# Designing a minibinder against an XdhC family protein

The target is an XdhC family protein from Methylobacteriaceae, possibly a single domain of it.

Target sequence: MREVRIRTASGLRGTPPVALGAWRGVSGRRYVVIVHDLAAAPMIEAPGAVVLGVRRQEDGIAVLLGAGHLGSVVECAAQAALDGATELHIHRLADTAVERDAMVRDLVDDGID

Starting minibinder: HPPMTPAERAAALAYLKREKAHLRKIADNLTDDNWDQIIAQNSAILAEMGEEFRKLREELKRQ

The two are predicted to dock like this:
């Protein structure tokens, strides 16, 4: 999996009003996300979403730490914080649990089973 | 945080539906060649939608 470059409205990272990004899975599919600071988790309304825990490194590279969709955004944020995330990336376009599971496998599963 | 009233819930569902429809339009049109333009155009739109919802929710809490 690999982050496709994340942009803010001004073209700079920082304290965003809203920032958009995308991730590319091993399948080559692109998943559009809304980027939030981890601290914003209690304010996010995202039913039926896939929540990505992301650490933004000092050089600006985003590292995907994990993904979940079975809990609330706050529950996913708690796990992301334990994993060392600095951001949450929210994907809202996987409408069924099957699609959300498939997205998680496409982005996080390094498994060659 | 107190439970949402029915009016707050309805406003939240309407907002989330609008946001999602807009994100799907972005995803359908996004390419490597238009990335910067699409991001710039749509980030402001999404921010305005979110701010409108936040203000509406505050108004509904006062009722």

Every structure and every effect on binding here is a computed prediction, not a measurement.

## 1. L16R and L46F

The binder's L16, in helix 1, packs against target E45, P47 and R92, while its L46, in helix 2, rests on target V18 and L20. If we introduce L16R and L46F, does predicted binding go down?

No, it holds steady, and the starting sequence remains the working design. R16 keeps the backbone hydrogen bond to target R92 and trades packing on E45 and P47 for a hydrogen bond to E45's backbone. F46 retains only target L20. Gains and losses may cancel.

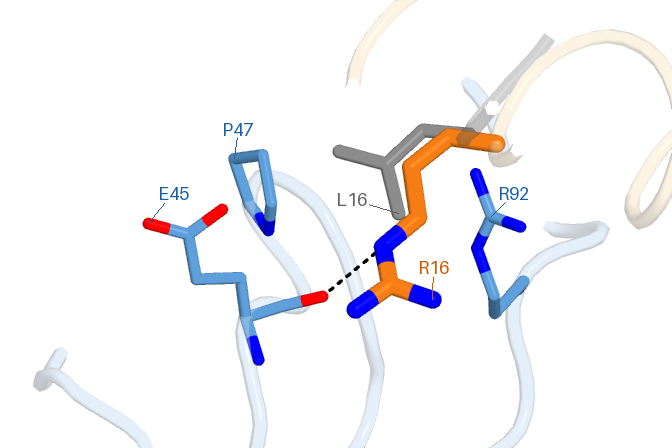
L16R near target E45, P47 and R92, with the old side chain gray, the new one orange and target residues blue. Throughout, dashed lines are the polar contacts of just the one model drawn; a bond that most other predictions lack is treated as absent in the text.

## 2. K20I, R24I and R57L

Binder K20 and R24 both form salt bridges with target D95, packing on R92 and L93 respectively. Binder R57 grazes target E45. Do K20I, R24I and R57L hurt or help?

They hurt predicted binding badly, and the candidate is dropped. No reliable bound arrangement emerges. Isoleucine cannot pair with a carboxylate, so leaving target D95 without its partners is a plausible cause.

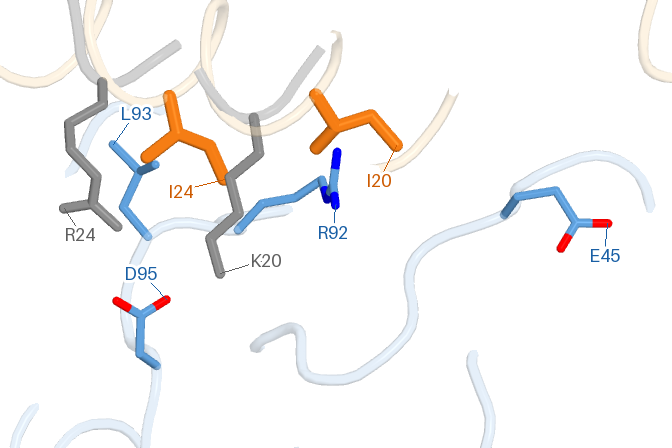
K20I and R24I, overlaid on the earlier pose, near target E45, R92, L93 and D95.

## 3. K20I and D36E

Binder K20 pairs with target D95, and binder D36 with target R7. What do K20I and D36E do to predicted affinity?

They lower it sharply, so neither is kept. Again the binder cannot be placed with confidence. D36E preserves its charge, which makes K20I, shared with the previous candidate, the stronger suspect.

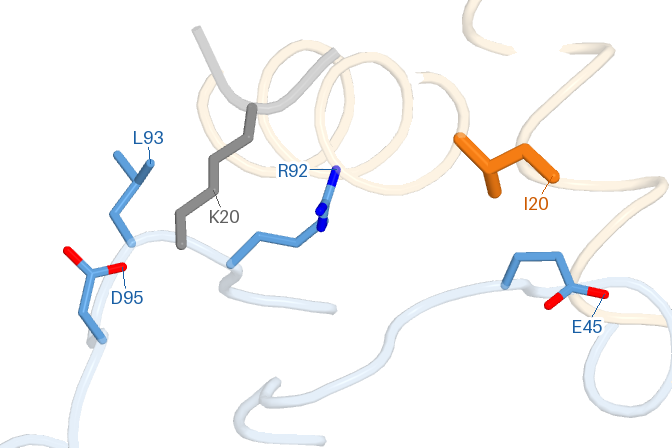
K20I, overlaid on the earlier pose, near target E45, R92, L93 and D95.

## 4. L16M and L23I

Binder L16 touches target E45, P47 and R92, and binder L23 lies against target I34, R92 and L93. Which is predicted to bind more tightly, the L16M and L23I candidate or the working design?

The working design, which stays. Both new residues lose target R92 while keeping their other partners. Isoleucine branches closer to the backbone than leucine and may fit less well, though either substitution could be responsible.

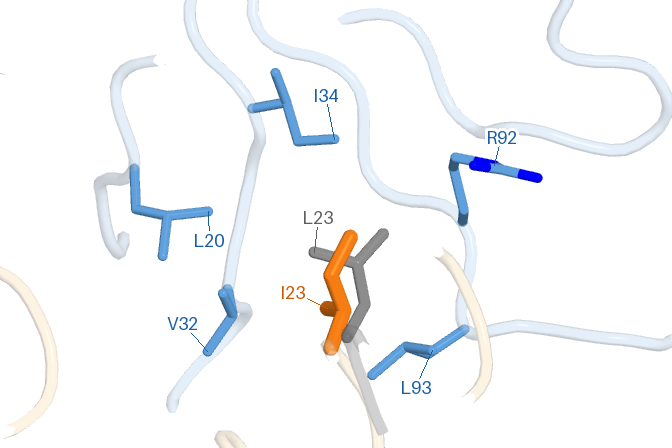
L23I near target L20, V32, I34, R92 and L93.

## 5. A12K, A27N and N42G

Binder A27, late in helix 1, packs on target V32, while binder A12 and N42 have no stable partners. How do A12K, A27N and N42G affect binding?

They are predicted to enhance it, and this becomes the working design. K12 forms a salt bridge with target E45, and G42 brushes target L20. N27 packs on target V32 and L93 and hydrogen-bonds to V32's backbone. An amide can satisfy a strand's exposed backbone as alanine's methyl cannot, but the credit belongs to the set.

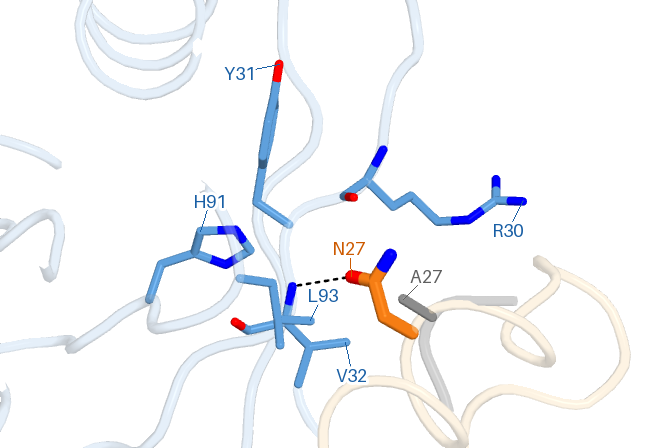
A27N near target R30, Y31, V32, H91 and L93.

## 6. T31E and G42V

Binder T31, in the loop between the helices, only skims target R30, as binder G42 does target L20. With T31E and G42V, does predicted binding fall?

Yes, steeply, and both are discarded. The model finds no convincing pose. Such light contacts explain little, though a branched valine may crowd the approach of helix 2.

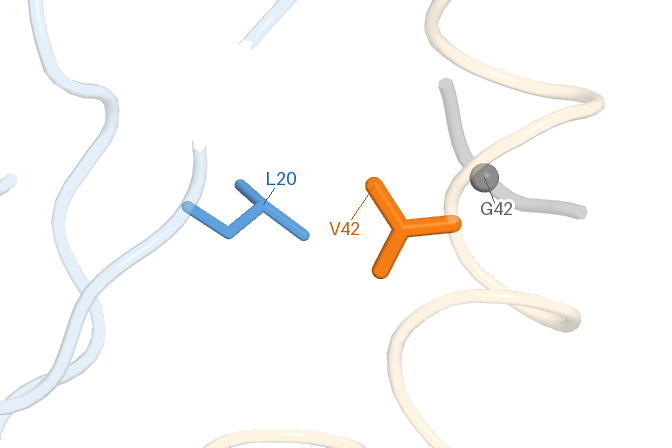
G42V near target L20.

## 7. L30M and L46I

The binder's loop residue L30 packs on target R30, and its L46 on target V18 and L20. Do L30M and L46I help or hurt?

Neither, by prediction, so the working design stands. M30 adds packing on target A22 and a backbone hydrogen bond to R30, while I46 keeps the same partners. Both sites seem to accept a similar hydrophobic residue.

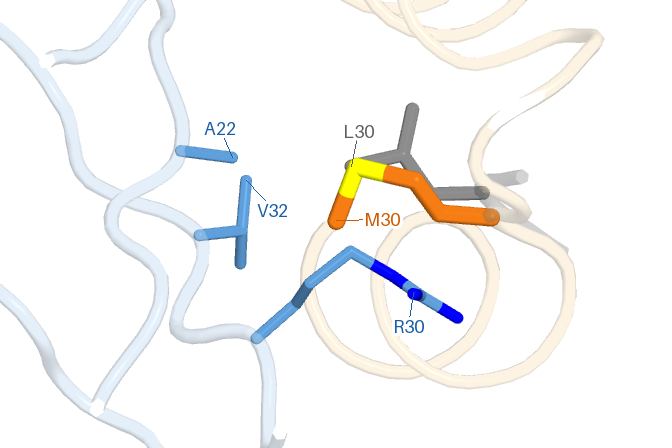
L30M near target A22, R30 and V32.

## 8. E19Y, R24Q and N27I

Binder E19 pairs with target R92 and packs on I34, binder R24 pairs with target D95, and binder N27 bonds to the backbone of target V32. What happens to affinity with E19Y, R24Q and N27I?

Predicted affinity plunges, and the candidate is set aside. No dependable pose remains. Stripping helix 1 of these charges and the asparagine amide together is probably too much, but their shares cannot be separated.

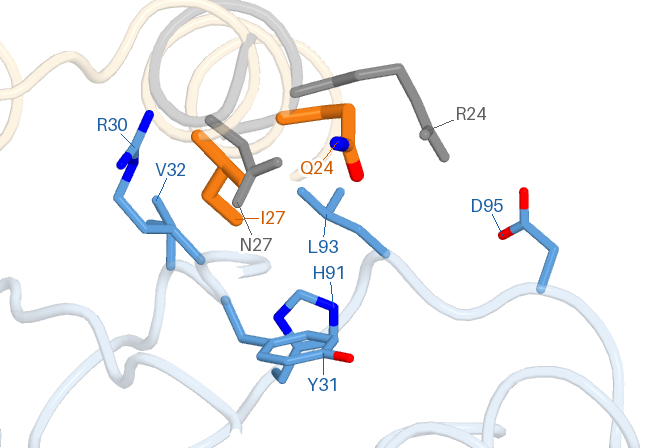
N27I and R24Q, overlaid on the earlier pose, near target R30, Y31, V32, H91, L93 and D95.

## 9. H22F and I26V

In helix 1, binder H22 makes no lasting contact and binder I26 packs on target V32. Which should bind more tightly, the working design or the candidate with H22F and I26V?

The candidate is predicted to, and it becomes the working design. V26 touches target L20 as well as V32, while F22 still has no steady partner. Binder S43 gains a hydrogen bond to target L20's backbone, and binder L46 reaches target I34. The smaller valine may let both helices settle closer, although F22 could contribute indirectly.

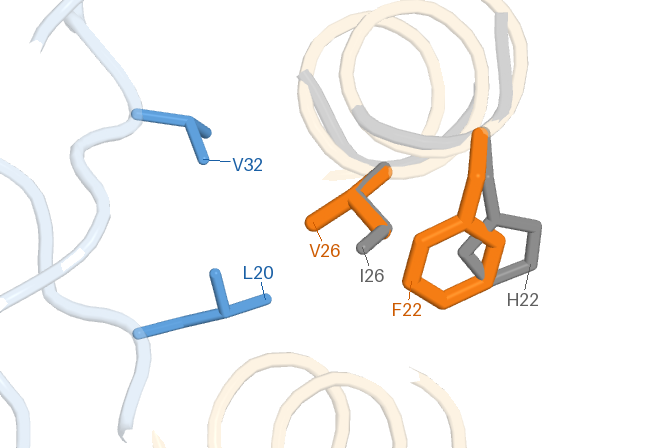
I26V and H22F near target L20 and V32.

## 10. G42V and A44G

Binder G42 lightly touches target L20, and binder A44 has no regular contact. What do G42V and A44G in helix 2 do to binding?

They are predicted to impair it severely and are not kept. V42 packs on target L20 and G44 grazes target L12, but binder L23, V26 and L30 lose their packing on target R92, V32 and R30 respectively. Valine may wedge the binder away, consistent with candidate 6, and glycine may also loosen the helix.

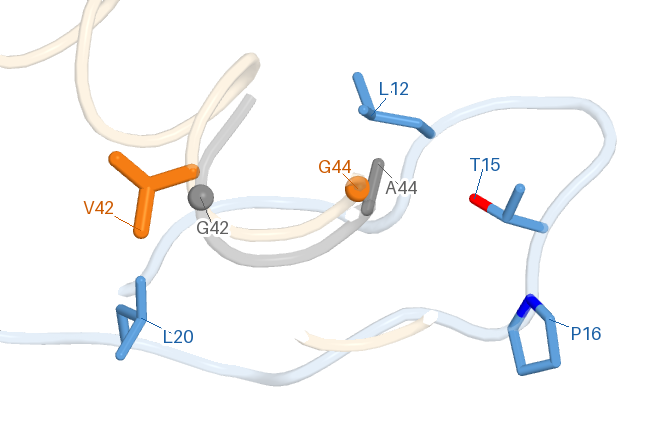
A44G and G42V near target L12, T15, P16 and L20.

## 11. K12A and D36E

Binder K12 forms a salt bridge with target E45, while binder D36 now has no stable partner. Do K12A and D36E bring predicted binding down?

No, it stays level, and the working design is unchanged. Neither new residue holds a contact. The K12 salt bridge therefore looks dispensable, and tolerance of D36E here adds to the suspicion of K20I in candidate 3.

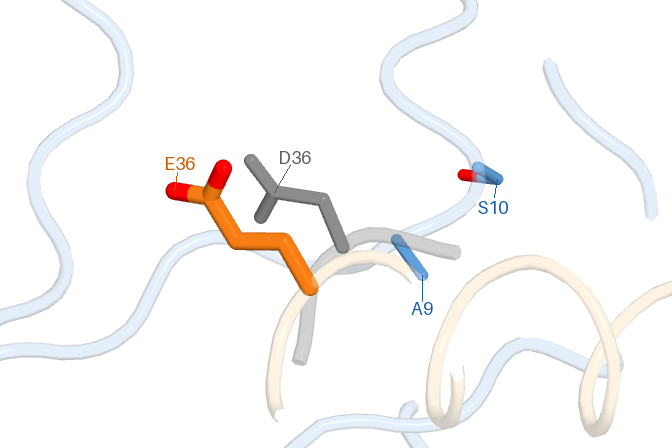
D36E near target A9 and S10.

## 12. I45E and L46Y

Binder I45 makes no steady contact, while its neighbor L46 covers target V18, L20 and I34. Do I45E and L46Y hurt or help?

They help predicted binding, and both enter the working design. Y46 covers the same hydrophobic patch, and binder E45 has no partner. Binder L23 gains target L20, which binder I39 loses, and binder N27 adds a hydrogen bond to target R30's backbone. Tyrosine may fill the patch better, but phenylalanine brought no gain in candidate 1, so a ring alone may not explain it.

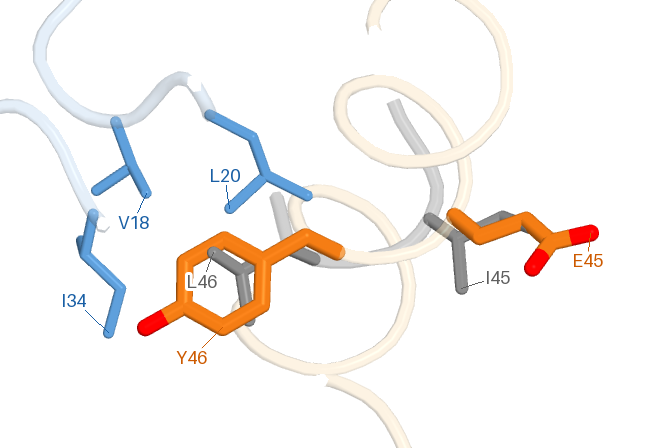
L46Y and I45E near target V18, L20 and I34.

## 13. L16M, V26I and T31I

Binder L16 has a backbone hydrogen bond with target R92, binder V26 packs on target L20 and V32, and binder T31 skims target R30. What do L16M, V26I and T31I do to affinity?

They lower it in the prediction, so none is carried forward. M16 only grazes target R92, I26 only grazes V32, and I31 stays marginal. This fits a preference for valine at binder position 26, though L16M also appeared in the weaker candidate 4.

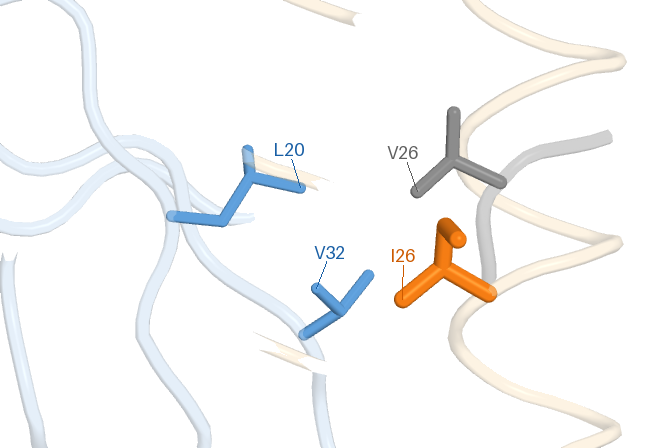
V26I near target L20 and V32.

## 14. L16E and E19L

Binder L16 and E19 both engage target R92, through a backbone hydrogen bond and a salt bridge respectively. Which is predicted to bind better, the L16E and E19L candidate or the working design?

They look equivalent, and the working design stays. E16 sits near the like-charged target E45, while L19 packs on target I34 and R92. The new hydrophobic contact may offset the lost polar ones.

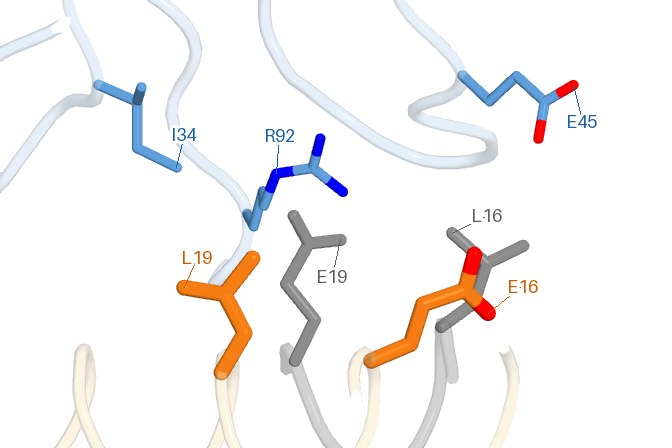
E19L and L16E near target I34, E45 and R92.

## 15. L23F, R24V and D32Q

Binder L23 nestles among target L20, I34, R92 and L93. Binder R24 pairs with target D95 and bonds to L93's backbone, and binder D32 pairs with the target's own R24. How do L23F, R24V and D32Q affect binding?

Predicted binding is greatly impaired, and the candidate is dropped. F23 exchanges target R92 for V32, V24 keeps only packing on target L93, and Q32 loses its salt bridge. The missing charges are a likely cause, though phenylalanine's bulk may matter too.

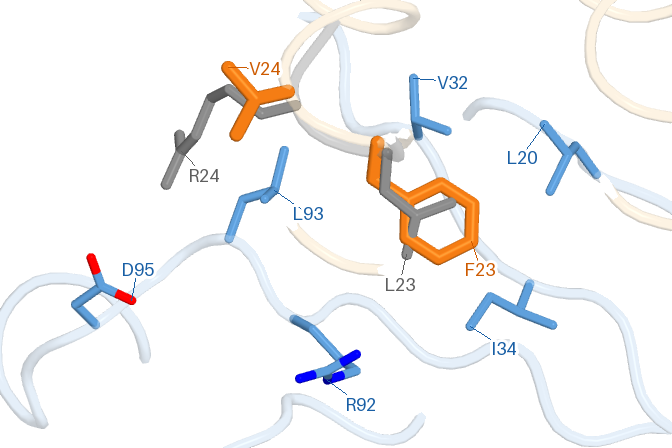
L23F and R24V near target L20, V32, I34, R92, L93 and D95.

## 16. L13R and E19L

Binder L13 has no steady partner, and binder E19 pairs with target R92. If we make L13R and E19L, does predicted binding drop?

No, it holds, and the working design is retained. R13 finds no partner and L19 packs on target I34. As in candidate 14, the E19 salt bridge seems replaceable.

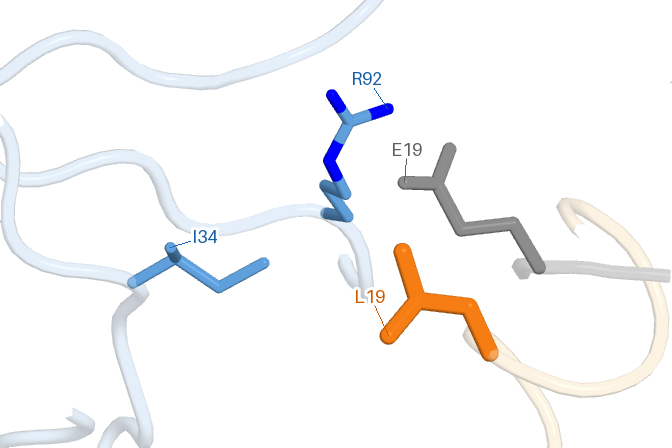
E19L near target I34 and R92.

## 17. L13R, L16E and D33E

Binder L13 and the loop residue D33 lack stable contacts, while binder L16 has its backbone bond with target R92. Do L13R, L16E and D33E help or hurt?

Neither, in the prediction, and they are left behind. R13 and E33 stay unengaged, and E16 again lies near target E45. That repulsion may cost little because it sits at the interface's rim.

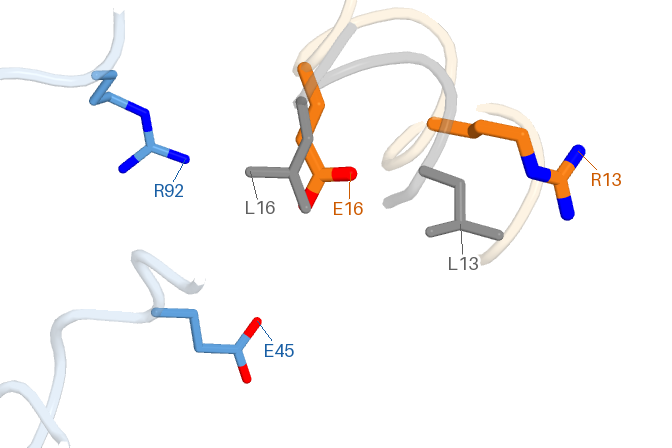
L16E and L13R near target E45 and R92.

## 18. I39M and Y46P

Binder I39 packs on target G21 and A22, and binder Y46 on target V18, L20 and I34. What do I39M and Y46P do to predicted affinity?

They lower it greatly, and the working design stands. M39 shifts to target L20 and G21, P46 keeps only target V18, and binder N27 loses its bonds to the target backbone. Proline lacks the amide hydrogen a helix needs, so it probably distorts helix 2 as well as uncovering the patch.

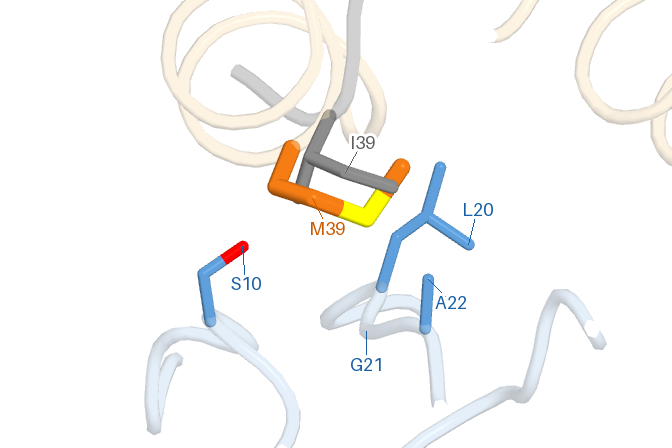
I39M near target S10, L20, G21 and A22.

## The final design

Candidate 12 is the best overall, carrying A12K, H22F, I26V, A27N, N42G, I45E and L46Y. It is predicted to bind far better than the start, with a confidently modelled interface.

Final sequence: HPPMTPAERAAKLAYLKREKAFLRKVNDNLTDDNWDQIIAQGSAEYAEMGEEFRKLREELKRQ

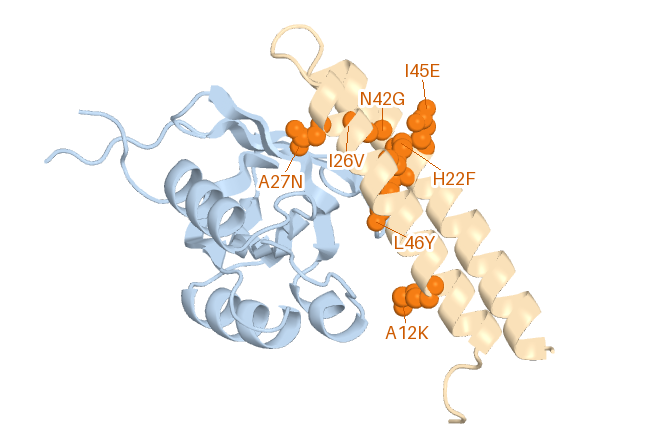
The final complex, with the target pale blue, the binder pale orange and side chains that differ from the start as orange spheres.

## What this target wants

The predictions favor a hydrophobic center over target V18, L20, V32, I34 and L93, supplied by leucine at binder position 23, a compact valine at 26 and tyrosine at 46. Beside it, they favor positive residues at binder 20 and 24 facing target D95, and asparagine at 27 to bond with the backbone of target R30 and V32. Binder L30, D32, W35, I39 and S43 complete the modelled grip along the target's strands.

Binder positions 12, 13, 19, 33 and 36 appear more forgiving, as does 16, although both candidates with methionine there lose ground. Substitutions always come in groups, so each preference is an inference. Still, the predictions argue against removing the charge at binder 20 or 24, replacing L23, putting valine at 42 or placing proline at 46.